Designing a nanobody against a bacterial thioesterase

The starting design is a nanobody (VHH) modelled with all three CDR loops against its target, a bacterial thioesterase. All structures and binding effects described here are computed, not measured. Residues are numbered sequentially along each chain, without an antibody numbering scheme.

Target: MTKPTTLPDIADYPARVTVPLRYNDTDRQGHVNNAVFVTLLETGRVRLLYSGDKGLSPPGTQFVIANLNLDYVAELDWRYPTEVGSGIAKIGTSSIQFSQMIVQEGKVAGRAETVIVLMDDKTRKATPIPDETRALLRQFALPGMVE

Starting binder: DVQLVESGGGLVQAGGSLRLSCAASGFTFSDVNMYWGRQAPGKGREWVSGISASGRLIAYASSVKGRFTISRDNAKNTLYLQMNNLKPEDTALYYCVKGPGYIDLDNLDLANLSYWGQGTQVTVSS

Computed backbone of the complex, before any changes:
Amino acid sequence: MTKPTTLPDIADYPARVTVPLRYNDTDRQGHVNNAVFVTLLETGRVRLLYSGDKGLSPPGTQFVIANLNLDYVAELDWRYPTEVGSGIAKIGTSSIQFSQMIVQEGKVAGRAETVIVLMDDKTRKATPIPDETRALLRQFALPGMVE
Amino acid sequence: DVQLVESGGGLVQAGGSLRLSCAASGFTFSDVNMYWGRQAPGKGREWVSGISASGRLIAYASSVKGRFTISRDNAKNTLYLQMNNLKPEDTALYYCVKGPGYIDLDNLDLANLSYWGQGTQVTVSS
């Protein structure tokens, strides 16, 4: 596996949210707990997927996480807000691959690739993403998004 | 008031080259992904190429890969498309397209997610 030669900047992400940290996000040592990174990334995805009147998940379905690959790049300082960038790299039959990034005070703190799957509530199985949902998701696509 | 002004189109013989430009104003150019689209006579609009806000991500439609080069100059608020080895099937009205910029998910305004310019005509004779 070769190292990527082209990594996005925060400005490349069409969905961005500012998320404050709290002193309670620190561990006993005073460091921001690494688990907080996962929560920040989730906030970015949830704000994208469930914003607006209906959210993007059709009735009787829900999005579930299938995979998270997270690189911790720098520590977070609880005294400053974070910015979470989210964009879509791939839309599969039932899955969405996100590219995500956490920035604080101009520094990259984390990078992630996240796969979520649309699941039918009754069958508990992956279900195809409807055309209406795909159209909305395309608005958050990164250049070169694969379908 | 977003403005996208395309220029550089014209008539060219097959195998020739053109360079399109798009002057952008009314938004923070360096914060948005930009695209070129085109519309051939009697056909729908098609995506041609895209470039991310930083210029780090670039993509091309398979029909133009290897012949077209997208670029941007964030200091001049200008998007470019260098078109080489032009073919008659490249004949189209070429559009500069503003992608979605920073989206405030608490104040989402879907009407501002994308803007298309008026276009510049490219005609490739055989």

In CDR2, the binder's S52, A53 and S54 hydrogen-bond to target D12, while R56 and L57 lie along the target's loop from T6 to D9. N33 of CDR1 touches target P143. In CDR3, Y102 meets target R16, I103 and L105 rest against target F140, and D106 forms a salt bridge with target R47. Each mutant is made from the best design so far, called the baseline, and compared with it.

Q: What is the predicted effect on affinity of I51->R, L57->R and I103->T together?

A: Predicted affinity decreases sharply, and the baseline stays. Binder I51 only grazes target P143, but L57 lies against target P8 and P143, and I103 against P14 and F140. The mutant cannot be placed reliably. Polar groups probably suit these nonpolar surfaces poorly, though no single replacement can be blamed.

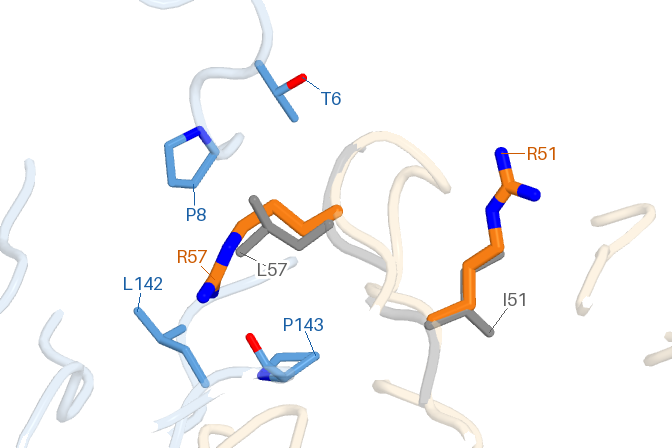
L57->R and I51->R near target P8 and P143, with the mutant laid onto the earlier pose, old side chains gray, new ones orange and target residues blue. Dashes in these pictures mark polar contacts in a single prediction; some don't hold up in repeat predictions, and the text doesn't count them.

Q: After S54->F, is the binder predicted to bind more or less avidly?

A: Less avidly, it seems, so the baseline stays. Binder S54 hydrogen-bonds to target D12 through both backbone and side chain. Phenylalanine has no hydroxyl to offer the carboxylate and is much bulkier, which may be why the mutant's position is uncertain.

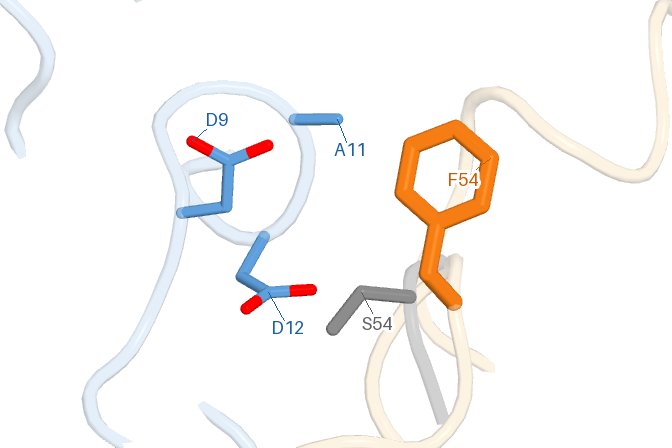
S54->F beside target D9, A11 and D12.

Q: Is the R56->E mutant expected to bind more tightly or more loosely than the baseline?

A: Far more loosely, by prediction, and it is dropped. Binder R56 lies against target T6 and D9 and hydrogen-bonds to the backbone of L7. With glutamate, no dependable binding arrangement emerges. Repulsion from target D9 and D12 is a plausible cause.

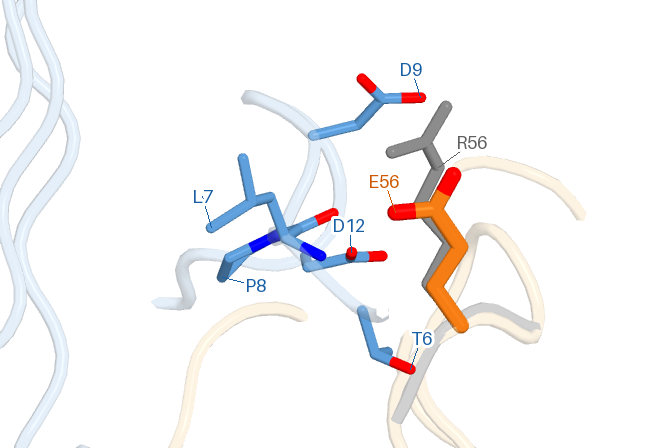
R56->E near target T6, L7, D9 and D12, with the mutant laid onto the earlier pose.

Q: How is predicted binding affected by R56->S?

A: It isn't, really, and the baseline keeps its arginine. Serine gives up the contacts with target T6, L7 and D9 but hydrogen-bonds to D12, while binder L108 gains contact with target S51. A positive charge thus seems dispensable here, which suggests that glutamate's trouble is its negative charge.

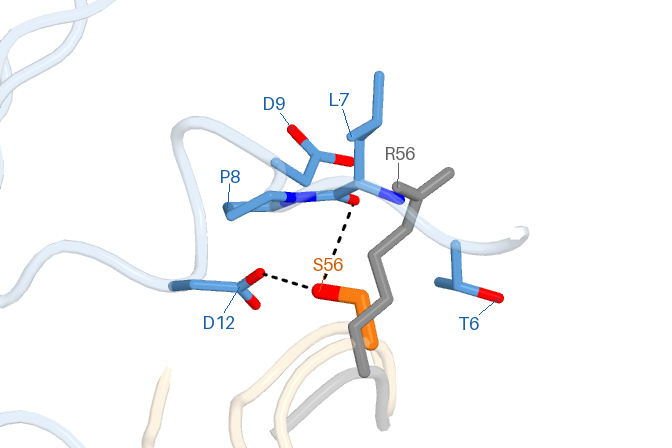
R56->S near target T6, L7, D9 and D12.

Q: With Y102->E, is predicted binding increased, decreased or unchanged?

A: Greatly increased, and this mutant becomes the baseline. Binder Y102 lies along target R16, a strand residue, and hydrogen-bonds to its backbone. Glutamate stays against R16 and trades that bond for a salt bridge, so matching the arginine's charge probably helps. Elsewhere, binder R56, L57 and I103 gain contact with target P8, L142 and Q139 respectively, while L105 leaves target V17.

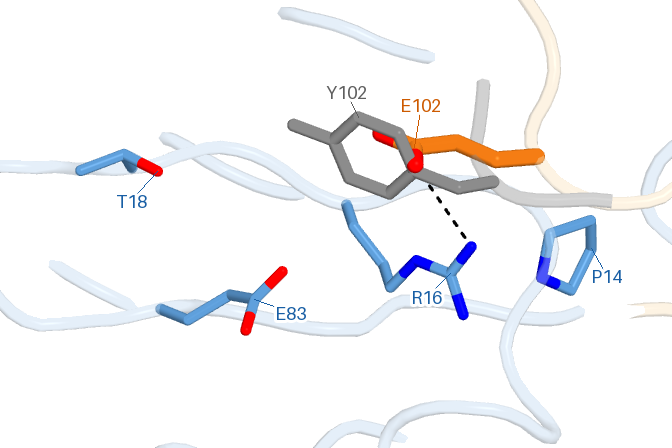
Y102->E beside target P14 and R16.

Q: What consequence do A53->N, L105->G and L113->E have for modelled binding?

A: Modelled binding becomes much weaker, and the baseline stays. Binder A53 touches target A11, L113 touches Q139, and L105 nestles among A15, R47, S51 and F140. The mutant has no trustworthy placement. Stripping away the well-surrounded L105 side chain is a likely cost, but it is not tested alone.

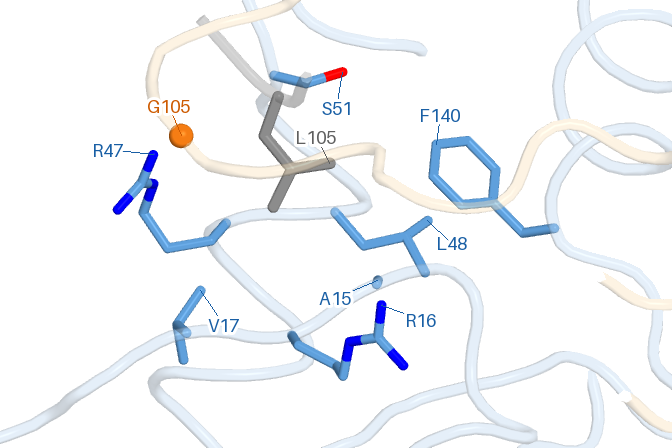
L105->G near target A15, R47, S51 and F140, with the mutant laid onto the earlier pose.

Q: What is the computed effect on affinity of D31->E, G50->I and A53->P?

A: Computed affinity falls steeply, and none is kept. Binder D31 and G50 only brush target A11 and P143 respectively, while the A53 backbone hydrogen-bonds to target D12. Proline cannot donate that bond, and isoleucine needs room that glycine does not. With the mutant's position unresolved, these possibilities cannot be separated.

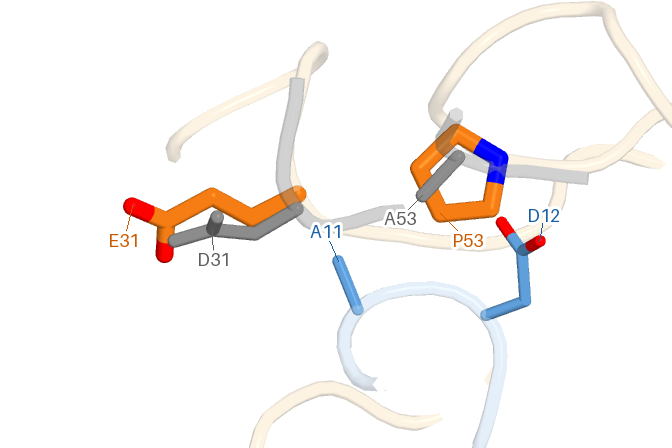
A53->P and D31->E beside target A11 and D12.

Q: After G50->L, G101->A and L110->Y, is modelled binding more or less avid?

A: Much less avid, it seems, so the baseline stays. Binder G50 and G101 lie just within reach of target P143 and P14 respectively, and L110 touches L136 on a target helix. Every replacement adds bulk, and no convincing complex results. Crowding or altered loop shape could be responsible.

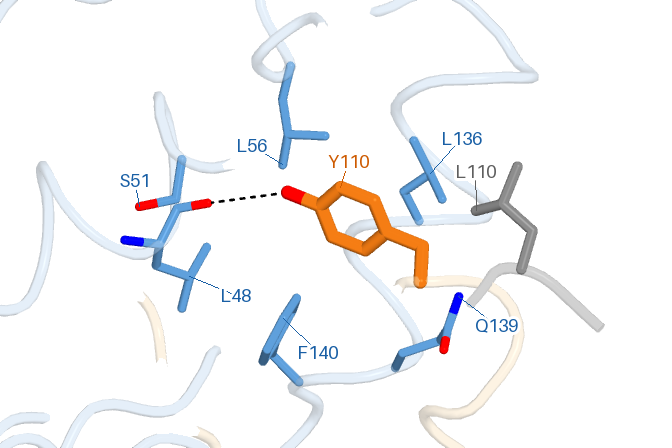
L110->Y near target L136, Q139 and F140.

Q: Should the L57->W mutant hold the target more tightly or more loosely than the baseline?

A: Far more loosely, the model predicts, and leucine stays. Binder L57 fits against target P8, L142 and P143, bridging loops from opposite ends of the chain. Tryptophan is also hydrophobic, yet the mutant finds no reliable fit, perhaps because its rings are too large for the space.

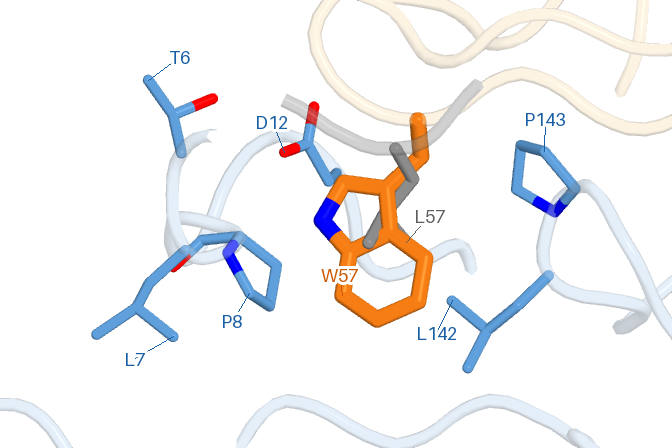
L57->W near target P8, L142 and P143.

Q: How is computed binding affected by A53->P, I103->V and L110->P?

A: Positively, and this mutant is the new baseline. Binder P53 rests against target D12, giving up alanine's backbone hydrogen bond and its contact with A11. V103 keeps the backbone bond to target P14 and touches Q139 and F140, but no longer rests against P14. P110 still meets target L136.

Binder N33 moves its hydrogen bond from the backbone of target D12 to that of A141, and the binder's D109 backbone bonds to target Q139. The prolines may steady the loops, though neither can be credited alone. A53->P is evidently tolerable in this company.

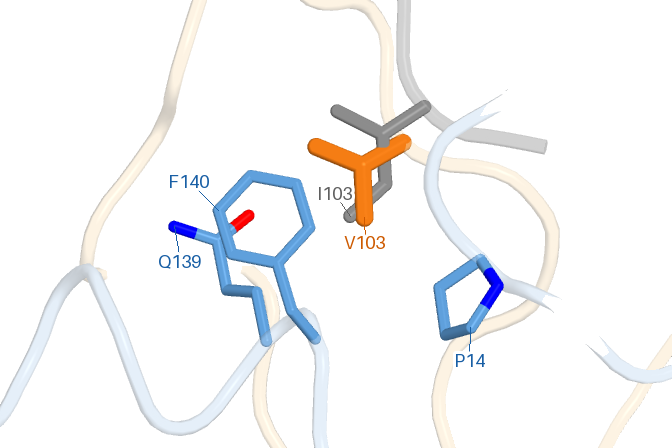
I103->V beside target P14, Q139 and F140.

Q: With V103->I, is predicted binding increased, decreased or unchanged?

A: Increased, so the baseline returns to isoleucine and keeps both prolines. Like valine, binder I103 touches target Q139 and F140. Its extra carbon may fill the space better, but the contacts do not explain the gain: the backbone bond to target P14 disappears, as does the salt bridge from binder E102 to target R16. The previous improvement probably owes nothing to valine.

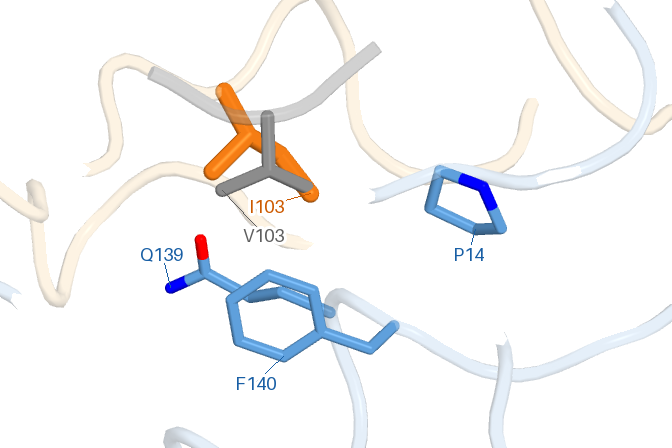
V103->I beside target P14, Q139 and F140.

Q: What consequence does P100->G have for predicted binding?

A: Predicted binding becomes much weaker, and proline stays. Binder P100, in CDR3, rests against target Q139, and the glycine mutant cannot be positioned with confidence. Glycine removes the contacting ring and frees the backbone, which may unsettle the loop.

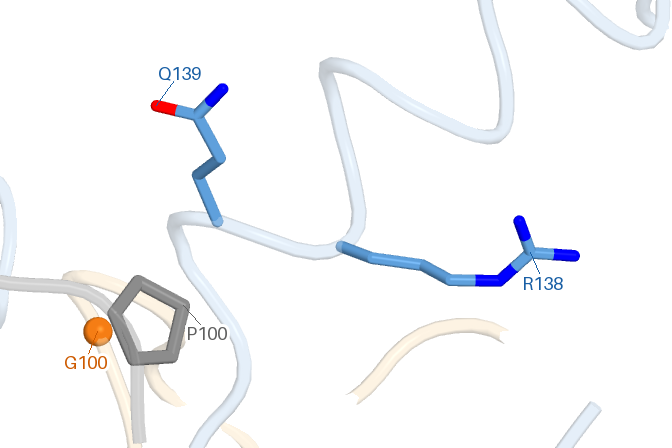
P100->G near target R138 and Q139, with the mutant laid onto the earlier pose.

Q: What is the expected effect of S54->L on affinity?

A: Expected affinity decreases greatly, and serine stays. Binder L54 touches target D9, A11 and D12 and keeps the backbone hydrogen bond to D12, but the side-chain bond is gone. Binder R56 also trades its bond to target L7 for a salt bridge with D9. As with phenylalanine, hydrophobic bulk seems a poor substitute for a hydroxyl beside these acids.

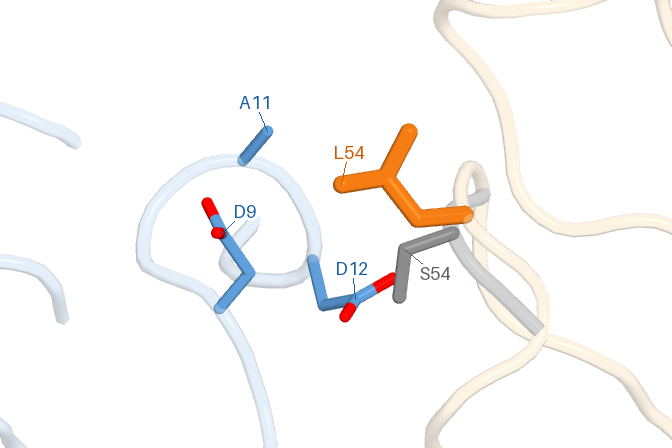
S54->L beside target D9, A11 and D12.

Q: After I103->E, is the binder expected to bind more or less avidly?

A: Far less avidly, it seems, and the baseline stays. Binder I103 lies against target Q139 and F140, whereas glutamate makes no lasting contact. Binder Y35 and W47 also lose touch with target P143 and G144. A carboxylate is probably a poor partner for the nonpolar ring of F140.

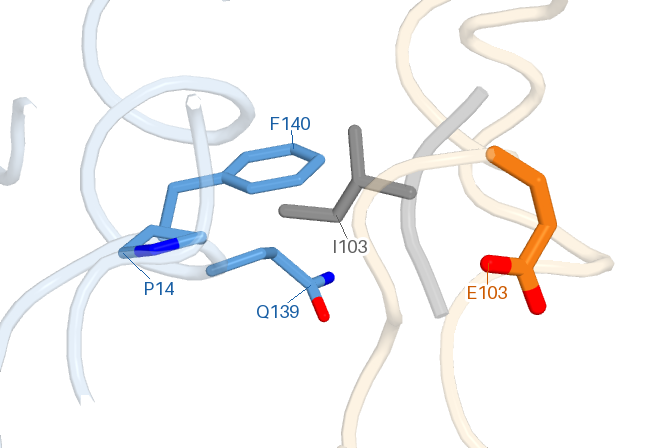
I103->E near target P14, Q139 and F140.

Q: Is the L57->Y mutant predicted to bind more tightly or more loosely than the baseline?

A: Much more loosely, by prediction, so it is set aside. Binder L57 now touches target P8, D12 and P143, and with tyrosine the binder's placement becomes doubtful. Together with the tryptophan result, this suggests a space suited to a compact aliphatic side chain.

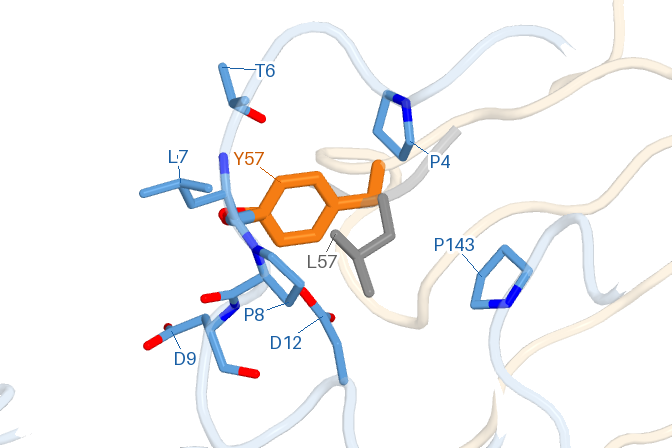
L57->Y near target P8, D12 and P143.

Q: How is modelled binding affected by N112->I?

A: Very negatively, and asparagine stays. Binder N112 only skims target Q139, and isoleucine makes no consistent contact. Binder Y35 loses target P143 and L57 loses D12, yet E102 and I103 regain their bonds to target R16 and P14. These shifts do not account for so large a drop; asparagine may help shape CDR3.

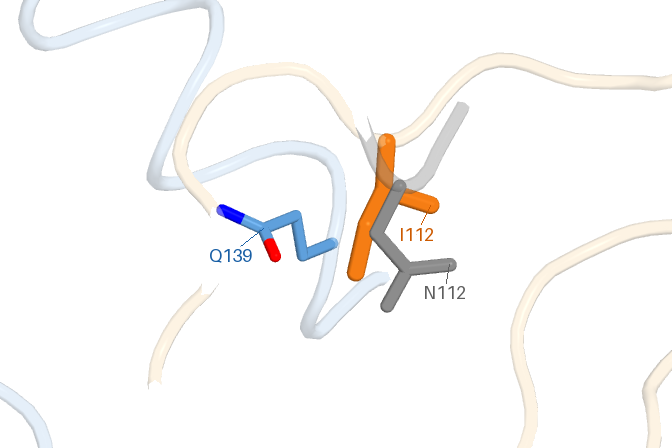
N112->I near target Q139.

Q: With P53->R, is computed binding increased, decreased or unchanged?

A: Decreased, so proline stays. Binder P53 rests against target D12. Arginine keeps that contact and adds a hydrogen bond to the backbone of target A11, but brings its positive charge close to target R16. That repulsion, or the loss of proline's rigidity, may outweigh both the new bond and the restored salt bridge from binder E102 to R16.

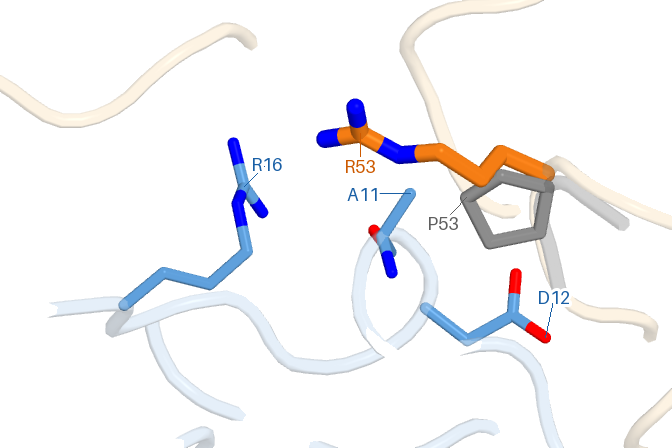
P53->R beside target A11, D12 and R16.

Q: What consequence does N33->H have for predicted binding?

A: Predicted binding becomes weaker, and the baseline stays. Binder N33 hydrogen-bonds to the backbone of target A141 and touches P143. Histidine still touches P143 but bonds to the backbone of D12 instead. Although binder E102 regains target R16 and A59 reaches P143, binder Y35 and S52 lose P143 and P100 loses Q139. The larger ring may disturb the fit around it.

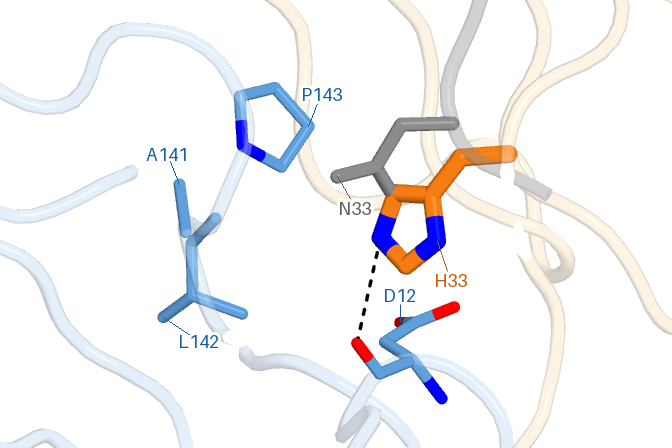
N33->H near target D12, A141 and P143.

The best design overall carries A53->P, Y102->E and L110->P, with isoleucine restored at position 103. Its interface is modelled with confidence, and it is predicted to bind far better than the starting design.

Final binder: DVQLVESGGGLVQAGGSLRLSCAASGFTFSDVNMYWGRQAPGKGREWVSGISPSGRLIAYASSVKGRFTISRDNAKNTLYLQMNNLKPEDTALYYCVKGPGEIDLDNLDPANLSYWGQGTQVTVSS

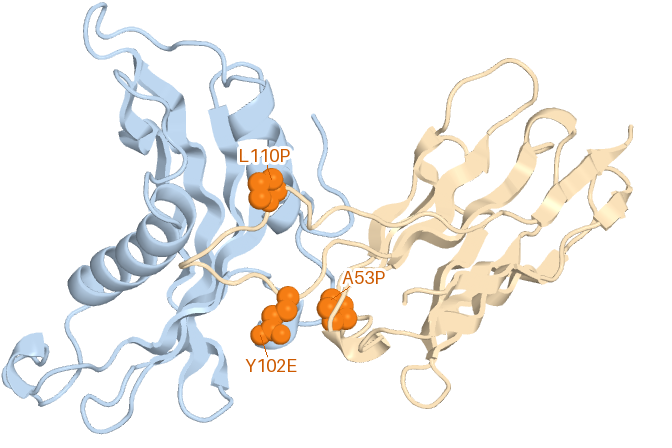
The whole final complex, with the target pale blue, the binder pale orange and the side chains that differ from the start as orange spheres.

The predictions favor a binder that offers target D12 small hydrogen-bonding side chains, as S52 and S54 do, and covers the target's nonpolar patches with aliphatic ones: L57 against P8 and P143, and I103, L105 and L108 around F140. Binder N33, Y35 and W47 line the target's A141 to G144 loop, P100 and D109 meet Q139, and D106 pairs with R47. Glutamate is favored over tyrosine at binder position 102, although its salt bridge to target R16 is absent from the final model. Prolines at 53 and 110 are favored as a pair.

The predictions disfavor hydrophobic bulk at binder position 54, large aromatics at 57, glutamate at 56 or 103, arginine at 53, histidine at 33, glycine at 100 and isoleucine at 112. Enlarging G50 is also suspect, though it is only tried alongside other replacements.